Biochemist: The target is a VWFA domain-containing protein from Oppiella nova. Its sequence is: MSRNSKEGIVLAMDCAKTMRDECRRGDRSVFEVSAQCLRNIVRQKIFAETKNEYLLMRFSASDGVRVVPQKGGLMCPPNFHLLRHLMNDLSDVTRVTSDPISVMDALDEAIKQLVEYTRLKKLSDKKIALLTNFGHFDDKDMHRFDTDIGKRLRQLGIKLIII

The starting design is a 72-residue minibinder: MELTEEELLEFYEENKEEFKEAYEQFPGIIVVPAEEAEETGSEEADVEDLFSSPPTKGILIALLLKYIRYKS

Backbone model:
């Protein structure tokens, strides 16, 4: 029961200026749509009776890979504090001015966070939700995914959701 | 070396059926357009919708990452 009842999810949000590009429909920036996606996910899960635990990361050149602190630890059940943080800190696209960094740095840290919590929480499922338009992506990123990051995701049973 | 959007799109179009196969057969990576994820809160995409319209660069790269893991 407790061993198979918890799902750990890292929400990794690209906060670089490249996210100011228009979304697929062209009506908003990718940043705005992705931030609303995060708020919707957390809002829905607060009322769902699941044992999901979340960690929010943001990444950009100015942030590096920044884990957003939460009450009671880094990964915790969805709650109104997390939702309020998403409403306050990811609400203003005009403040999204930083250069991008490699998404592989964000994935590397997300994997490390999930491994750490597996030792503590006996997570039954591990997921990373990566919210990015890949505004910066080159052959070095591809190679790193192929030879390292992707292999670690498979070996550790981590599902990657790219939004 | 930079991955150009034109090269990615050409490779995708030439291999579209393999990309669809990789998507259906390899569940470890999921690609969801941001607007769809916003509307539904779902971890699942409509596969027909995903492949029915011209992809953005971001979607192309996401599909490529899934493809290379499937081929590995």
């Amino acid at each position: 029961m407790s061993r198979n009842s918890k799902e750990g999810i890292v929400l990794a949000m690209d906060c670089a200026k490249t996210m100011r590009d228009e979304c697929r429909r062209g009506d908003r920036s990718v940043f705005e749509v992705s931030a609303q996606c995060l708020r919707n996910i957390v809002r829905q899960k607060i009322f769902a009776e699941t044992k999901n635990e979340y960690l929010l990361m943001r990444f950009s050149a100015s942030d590096g890979v920044r884990v957003v602190p939460q009450k009671g630890g880094l990964m915790c059940p969805p709650n109104f504090h997390l939702l309020r943080h998403l409403m306050n800190d990811l609400s203003d696209v005009t403040r999204v001015t930083s250069d991008p960094i490699s998404v592989m740095d964000a994935l590397d840290e997300a994997i490390k966070q999930l491994v750490e919590y597996t030792r503590l929480k006996k997570l039954s499922d591990k997921k990373i939700a990566l919210l990015t338009n890949f505004g910066h992506f080159d052959d070095k990123d591809m190679h790193r995914f192929d030879t390292d990051i992707g292999k670690r995701l498979r070996q550790l049973g981590i599902k990657l959701i790219i939004i | 070396m930079e991955l150009t959007e034109e090269e990615l799109l050409e490779f995708y179009e030439e291999n579209k059926e393999e990309f669809k196969e990789a998507y259906e057969q390899f569940p470890g990576i999921i690609v969801v357009p941001a607007e769809e994820a916003e509307e539904t809160g779902s971890e699942e995409a409509d596969v027909e919708d995903l492949f029915s319209s011209p992809p953005t660069k971001g979607i192309l790269i996401a599909l490529l990452l899934k493809y290379i893991r499937y081929k590995s």

Where does it sit?

Structural biologist: A binder strand pairs with the target strand at Leu160 and Ile162. On one side, an acidic binder helix faces target Arg24, Arg25 and Arg28; on the other, a helix lies against target Phe134, Phe137, Met142 and Phe145. All structures and binding changes here are computed predictions, not observations.

Biochemist: Does binding get better or worse when the binder takes isoleucine 61 to glutamate and serine 72 to threonine?

Structural biologist: Far worse, the prediction says, with no reliable placement of the binder. Ile61 rests against target Phe134 and Phe137, where burying a charge is probably costly, though the mutation at the peripheral Ser72 may contribute. The starting design remains the running best.

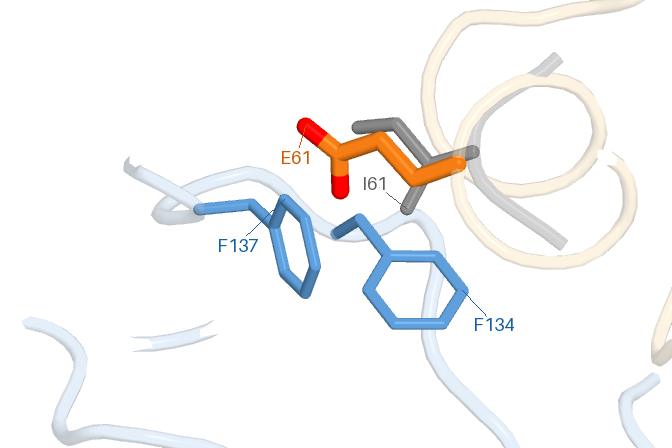
Isoleucine 61 to glutamate, overlaid on the earlier pose, with the old side chain gray, the new one orange, and target Phe134 and Phe137 blue. Each close-up shows one of several predicted models, with close polar atoms joined by dashes; the text follows the consensus of the predictions, so the two can differ.

Biochemist: Is valine 31 to glutamine with arginine 69 to leucine a gain in affinity?

Structural biologist: No, predicted affinity falls sharply, and the pose is uncertain. Binder Val31 only grazes target Ile162, while Arg69 lies against target Phe145, Gly150 and Lys151 and hydrogen-bonds to the Asp146 backbone. Leucine cannot make that bond, but either mutation could be responsible.

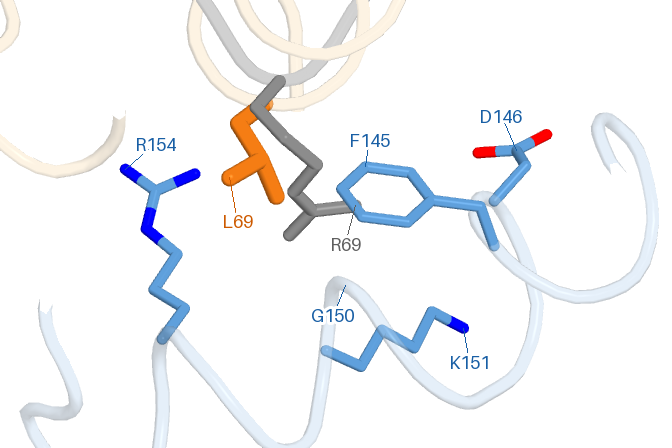
Arginine 69 to leucine, near target Phe145, Asp146 and Arg154.

Biochemist: Do glutamate 38 to lysine and leucine 64 to isoleucine strengthen the binder's hold?

Structural biologist: No, modelled binding gets weaker. Position 38 trades a salt bridge with target Arg28 for a positive charge beside it, and Ile64 hardly reaches target Met142, which leucine contacts. Both repulsion and looser packing plausibly count.

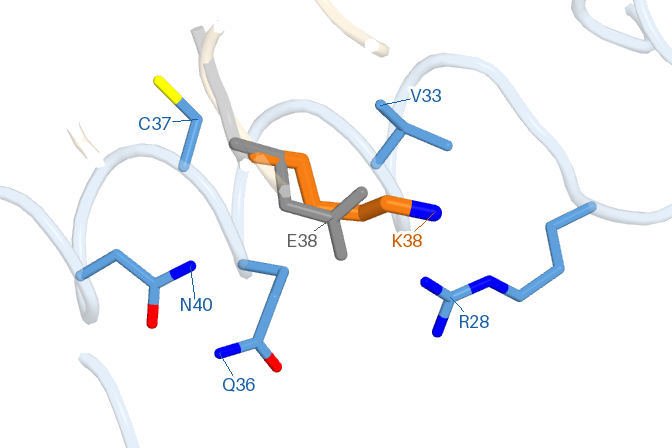
Glutamate 38 to lysine, beside target Arg28, Val33 and Gln36.

Biochemist: Do leucine 3 to phenylalanine and isoleucine 30 to threonine compromise binding?

Structural biologist: No, they are a predicted improvement, and both enter the running best. Binder Phe3 keeps target Phe137 and Met142 and extends to Asp138 and Asp139. Binder Thr30 gives up target Lys159 but preserves the strand pairing. The ring's broader coverage may explain the gain, though this step does not isolate it.

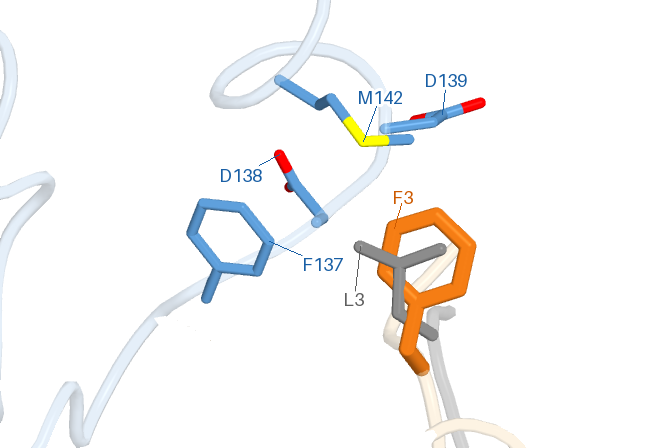
Leucine 3 to phenylalanine, with target Phe137, Asp138, Asp139 and Met142.

Biochemist: Is binding better or worse with glutamate 43 to aspartate and leucine 65 to phenylalanine?

Structural biologist: Much worse, by prediction. Binder Asp43 retains the salt bridge to target Lys127, and Phe65 adds target Met142, but binder Ile29 loses target Ile162. Perhaps the ring crowds an already filled hydrophobic region; the contacts alone don't explain so large a drop.

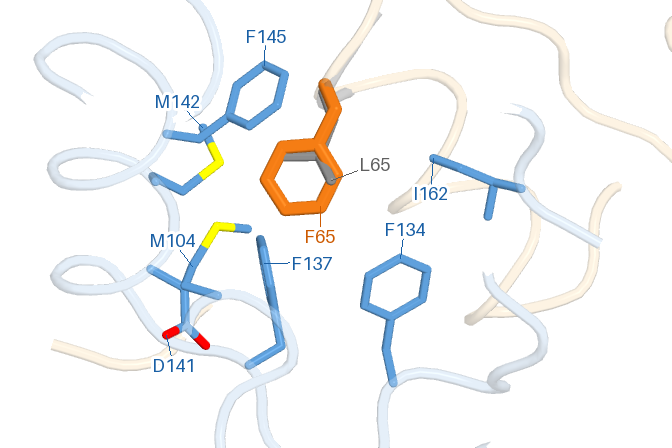
Leucine 65 to phenylalanine, among target Met104, Phe134, Phe137 and Phe145.

Biochemist: Do glycine 28 to threonine and leucine 50 to isoleucine raise affinity?

Structural biologist: No, computed affinity is about unchanged, so neither is kept. Position 28 bonds to target Leu160 through its backbone, which threonine also does. Position 50 goes from brushing target Arg24 to having no consistent partner.

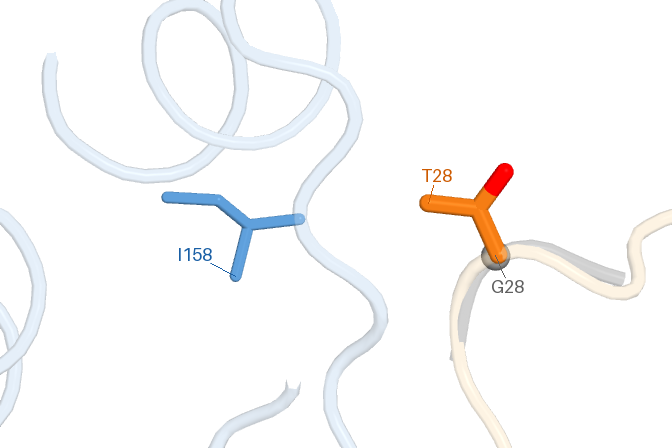
Glycine 28 to threonine, near target Ile158.

Biochemist: Do valine 32 to alanine and arginine 69 to glycine tighten the hold?

Structural biologist: No, binding is expected to weaken. Binder Ala32 keeps its backbone bond to target Ile162, but Gly69 loses arginine's packing and its bond to target Asp146. Glycine may also destabilize the helix, and alanine suits a strand less well than valine.

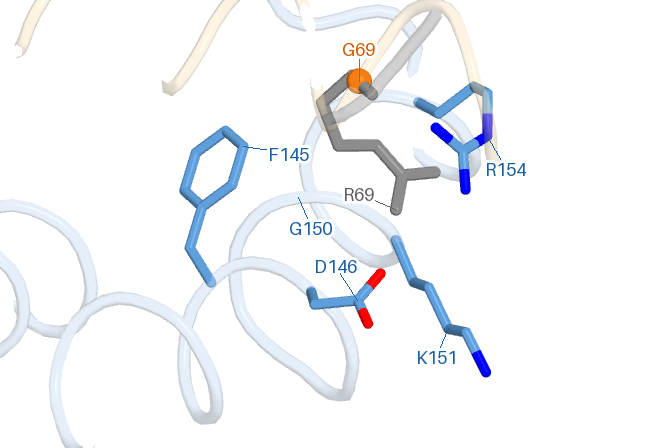
Arginine 69 to glycine, beside target Phe145, Asp146 and Lys151.

Biochemist: Does valine 32 to alanine with arginine 69 to lysine compromise binding relative to the running best?

Structural biologist: Yes, in the prediction it does. Lysine retains target Phe145 and Gly150 but not the Asp146 bond. In both steps containing Ala32, binder Pro33 loses target Arg24, which casts suspicion on the shared mutation.

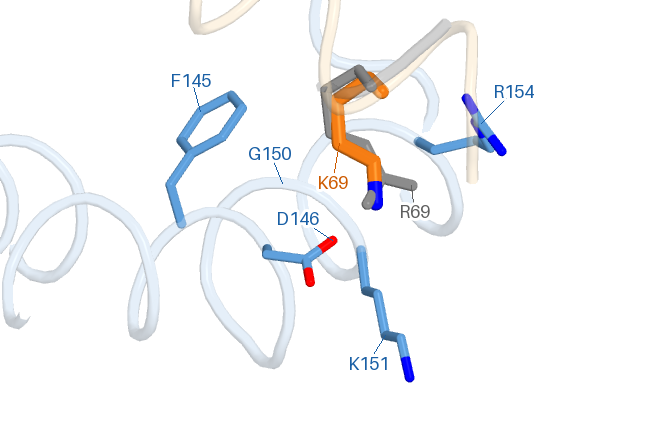
Arginine 69 to lysine, beside target Phe145, Gly150 and Arg154.

Biochemist: Which way does binding go with glutamate 38 to glutamine and glycine 58 to valine?

Structural biologist: It is predicted to be far worse. The salt bridge to target Arg28 becomes a hydrogen bond, while Val58 presses on target Asn133 and Phe134, which glycine only skims. Lost charge attraction, added bulk or both could be at work.

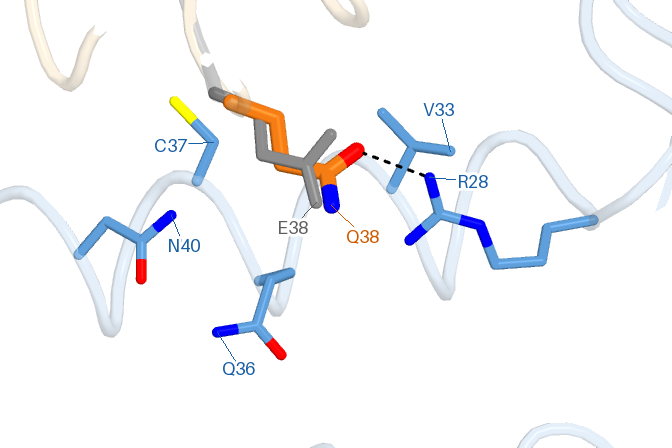
Glutamate 38 to glutamine, with target Arg28, Gln36 and Asn40.

Biochemist: Is there an affinity gain from glutamate 35 to serine and proline 54 to aspartate?

Structural biologist: No, modelled affinity drops steeply, and no dependable pose emerges. Binder Glu35 lies along target Cys23, Arg24 and Arg25, bonding to the arginines' backbone, and serine is probably too short for that. Binder Pro54 makes little contact but may shape its loop.

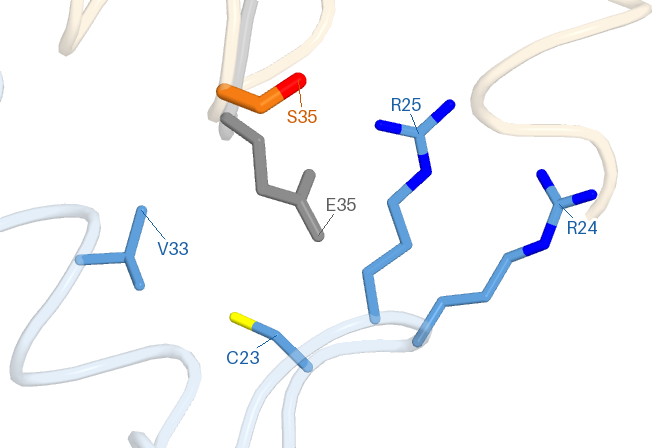
Glutamate 35 to serine, by target Cys23, Arg24 and Arg25.

Biochemist: Do alanine 62 to leucine and arginine 69 to asparagine strengthen binding?

Structural biologist: No, predicted binding is much weaker, and the binder cannot be placed with confidence. Its small Ala62 already touches target Ile162, so leucine may not fit. Asparagine also lacks arginine's reach, leaving the cause unresolved.

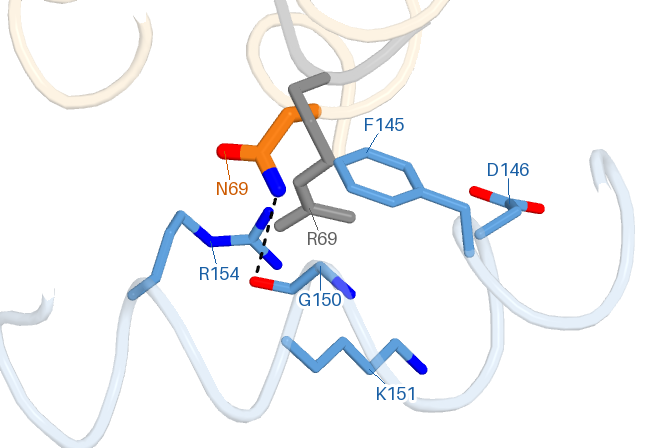
Arginine 69 to asparagine, near target Phe145, Asp146 and Arg154.

Biochemist: Do methionine 1 to lysine and glutamate 43 to phenylalanine set binding back?

Structural biologist: No, computed binding improves, and both join the running best. Position 43 exchanges its salt bridge with target Lys127 for a nonpolar patch of target Ile9, Ile41, Ala129, Ile161 and Ile163, which should suit an aromatic ring. Binder Lys1 keeps the backbone pairing with target Asp139 and adds hydrogen bonding there, so the credit may be shared.

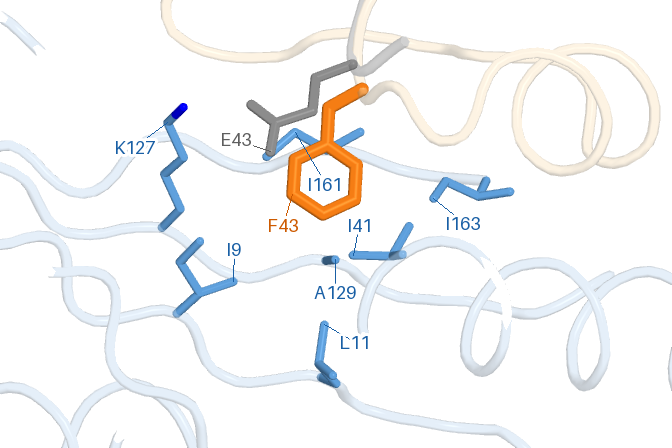
Glutamate 43 to phenylalanine, among target Ile9, Ile41, Lys127, Ile161 and Ile163.

Biochemist: Are isoleucine 29 to threonine and alanine 37 to glycine better or worse for binding?

Structural biologist: Far worse, as modelled. Binder Thr29 keeps target Leu160 but loses Phe145 and Ile162, and binder Gly37 loses target Ile163. Both mutations remove nonpolar surface, probably loosening the fit around the target strand.

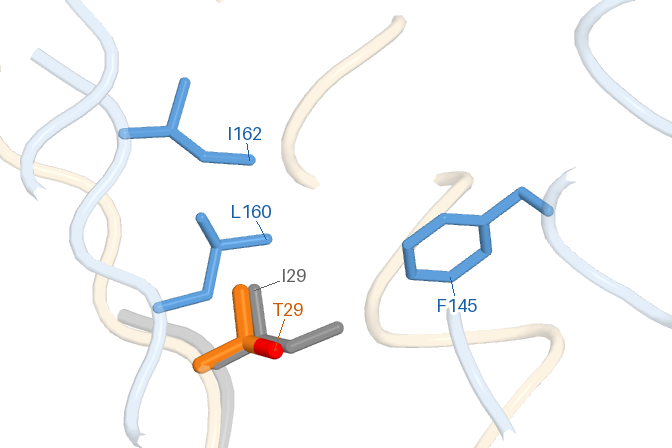
Isoleucine 29 to threonine, with target Phe145, Leu160 and Ile162.

Biochemist: Do proline 33 to asparagine and alanine 37 to valine increase affinity?

Structural biologist: No, they reduce predicted affinity. Valine adds target Cys37 and Ile41, but binder Asn33 scarcely meets target Arg24, where proline rests. Losing proline's rigidity, or putting a branched valine in a helix, may outweigh the added packing.

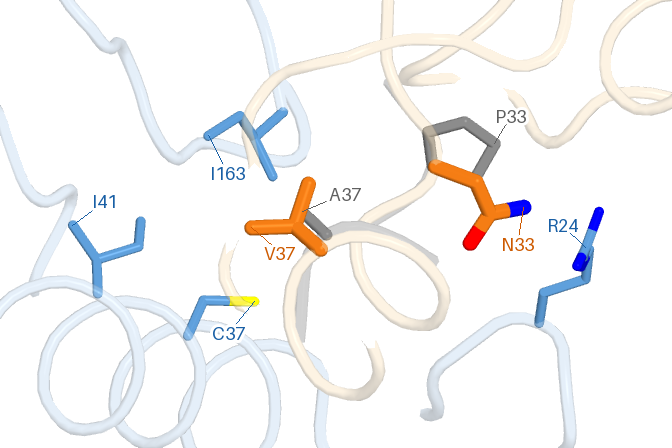
Alanine 37 to valine and proline 33 to asparagine, with target Arg24, Cys37, Ile41 and Ile163.

Biochemist: Does the binder hold more firmly with lysine 1 to arginine and serine 72 to phenylalanine?

Structural biologist: No, its hold is expected to be weaker. Binder Arg1 keeps the bonds to target Asp139, and Phe72, like serine, makes only glancing contact. The contacts offer no clear explanation.

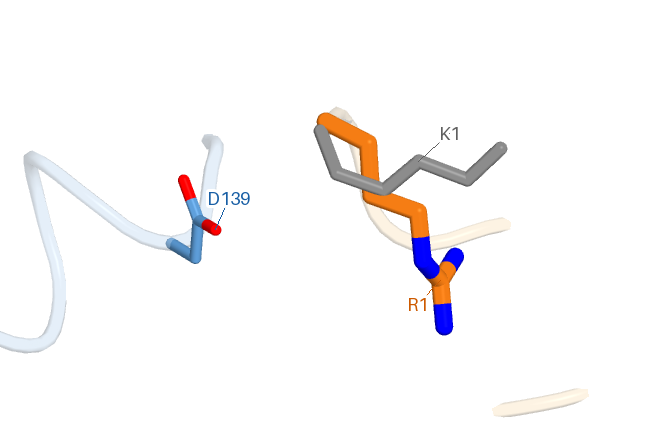
Lysine 1 to arginine, beside target Asp139.

Biochemist: Do phenylalanine 3 to tyrosine and alanine 62 to methionine compromise binding?

Structural biologist: Yes, severely in the prediction. Binder Tyr3 keeps the ring's contacts and gains a backbone bond to target Phe137. Binder Met62 still meets target Ile162, but binder Ile68 loses target Phe145. Both steps enlarging position 62 fare badly, suggesting limited room, though neither changes it alone.

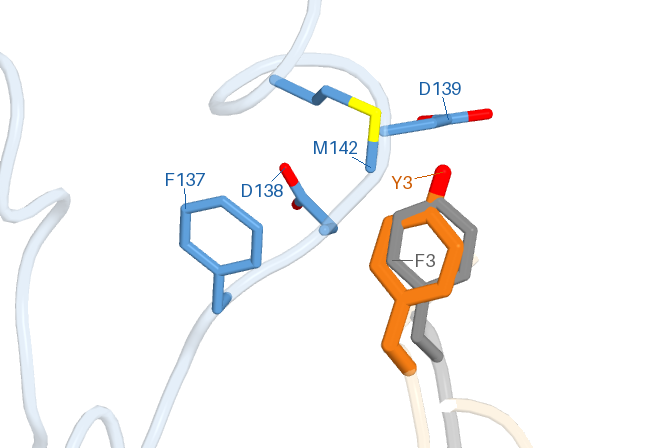
Phenylalanine 3 to tyrosine, with target Phe137, Asp139 and Met142.

Biochemist: Does binding get worse or better with alanine 37 to glutamate and arginine 69 to alanine?

Structural biologist: Better, the prediction says, and both are carried forward. Binder Glu37 keeps target Ile163 and adds target Cys37. Binder Ala69 gives up arginine's packing and its bonds to target Asp146, but retains a backbone bond to target Arg154 without a like charge beside it. That relief may help, yet other neutral residues at 69 appear in losing pairs, so the partner mutation or alanine's fit in a helix probably matters too.

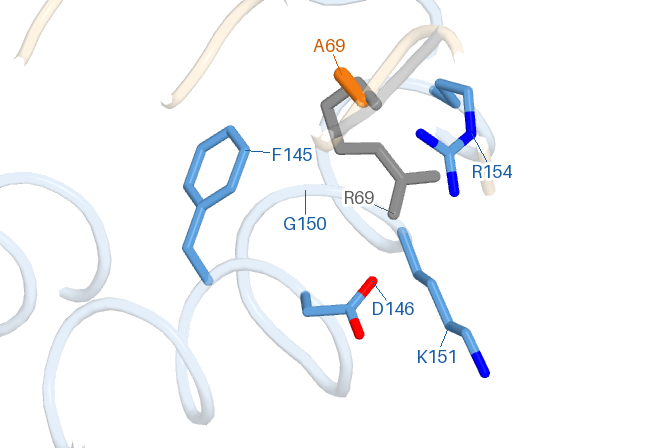
Arginine 69 to alanine, near target Phe145, Asp146 and Arg154.

Biochemist: Is glutamate 39 to glutamine with phenylalanine 43 to methionine a gain in affinity?

Structural biologist: No, computed affinity declines. Binder Gln39 loses the salt bridge to target Arg25, and Met43 keeps target Ile41 and Ile161 but misses Ala129 and Ile163. Either loss could account for it.

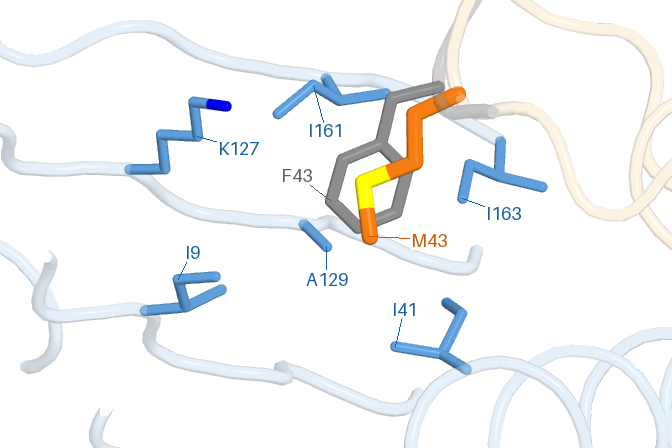
Phenylalanine 43 to methionine, among target Ile41, Ala129, Ile161 and Ile163.

Biochemist: Do lysine 1 to methionine and glycine 58 to alanine strengthen the hold?

Structural biologist: No, modelled binding weakens. Binder Met1 loses the backbone bond to target Asp139, and Ala58 now leans on target Asn133. Together with the valine result, this hints that position 58 is best left without a side chain, although both come with a second mutation.

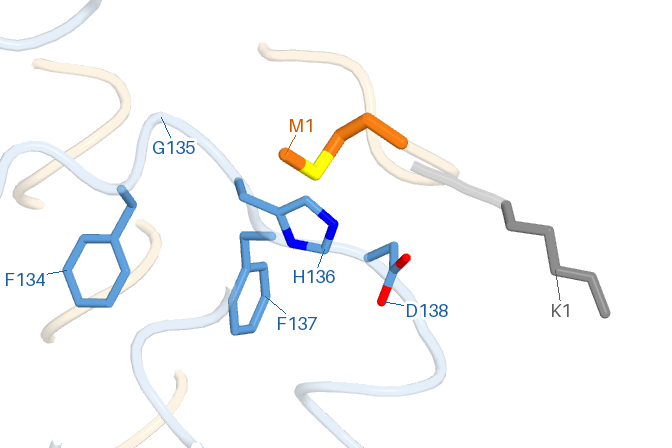
Lysine 1 to methionine, with the old binder overlaid on the new pose, near target His136, Phe137 and Asp138.

Biochemist: Which design is best overall?

Structural biologist: The one carrying Lys1, Phe3, Thr30, Glu37, Phe43 and Ala69, which is predicted to bind far better than the start. Its sequence is: KEFTEEELLEFYEENKEEFKEAYEQFPGITVVPAEEEEETGSFEADVEDLFSSPPTKGILIALLLKYIAYKS

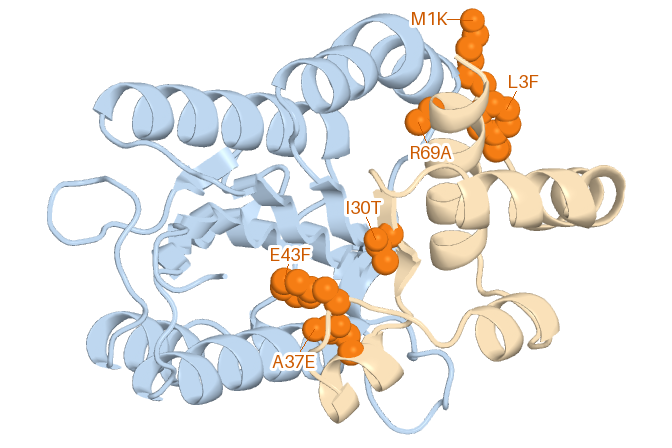
The final complex, with the target pale blue, the binder pale orange, and side chains that differ from the start as orange spheres.

Biochemist: What does this target want from a binder?

Structural biologist: Since the mutations come in pairs, individual preferences are inferences. The predictions favor backbone pairing from binder positions 28, 30 and 32 to target Leu160 and Ile162, with hydrophobic packing on both sides. On one side, binder Phe43 covers target Ile41, Ala129, Ile161 and Ile163. On the other, an aromatic Phe3 and the aliphatic Ile29, Ile61, Leu64 and Leu65 of the binder cover the target's phenylalanine cluster and Met142.

They also favor glutamates at binder positions 35, 38 and 39 facing the target's arginine-rich loop, supported by Pro33, and a backbone bond from Lys1 to target Asp139. Binder Glu37 and Ala69 do well together. They disfavor a charge at binder position 61, removing or reversing the acidic charges facing that loop, trimming the hydrophobic side chains at 29 and 43, and adding bulk at 58, 62 or 65.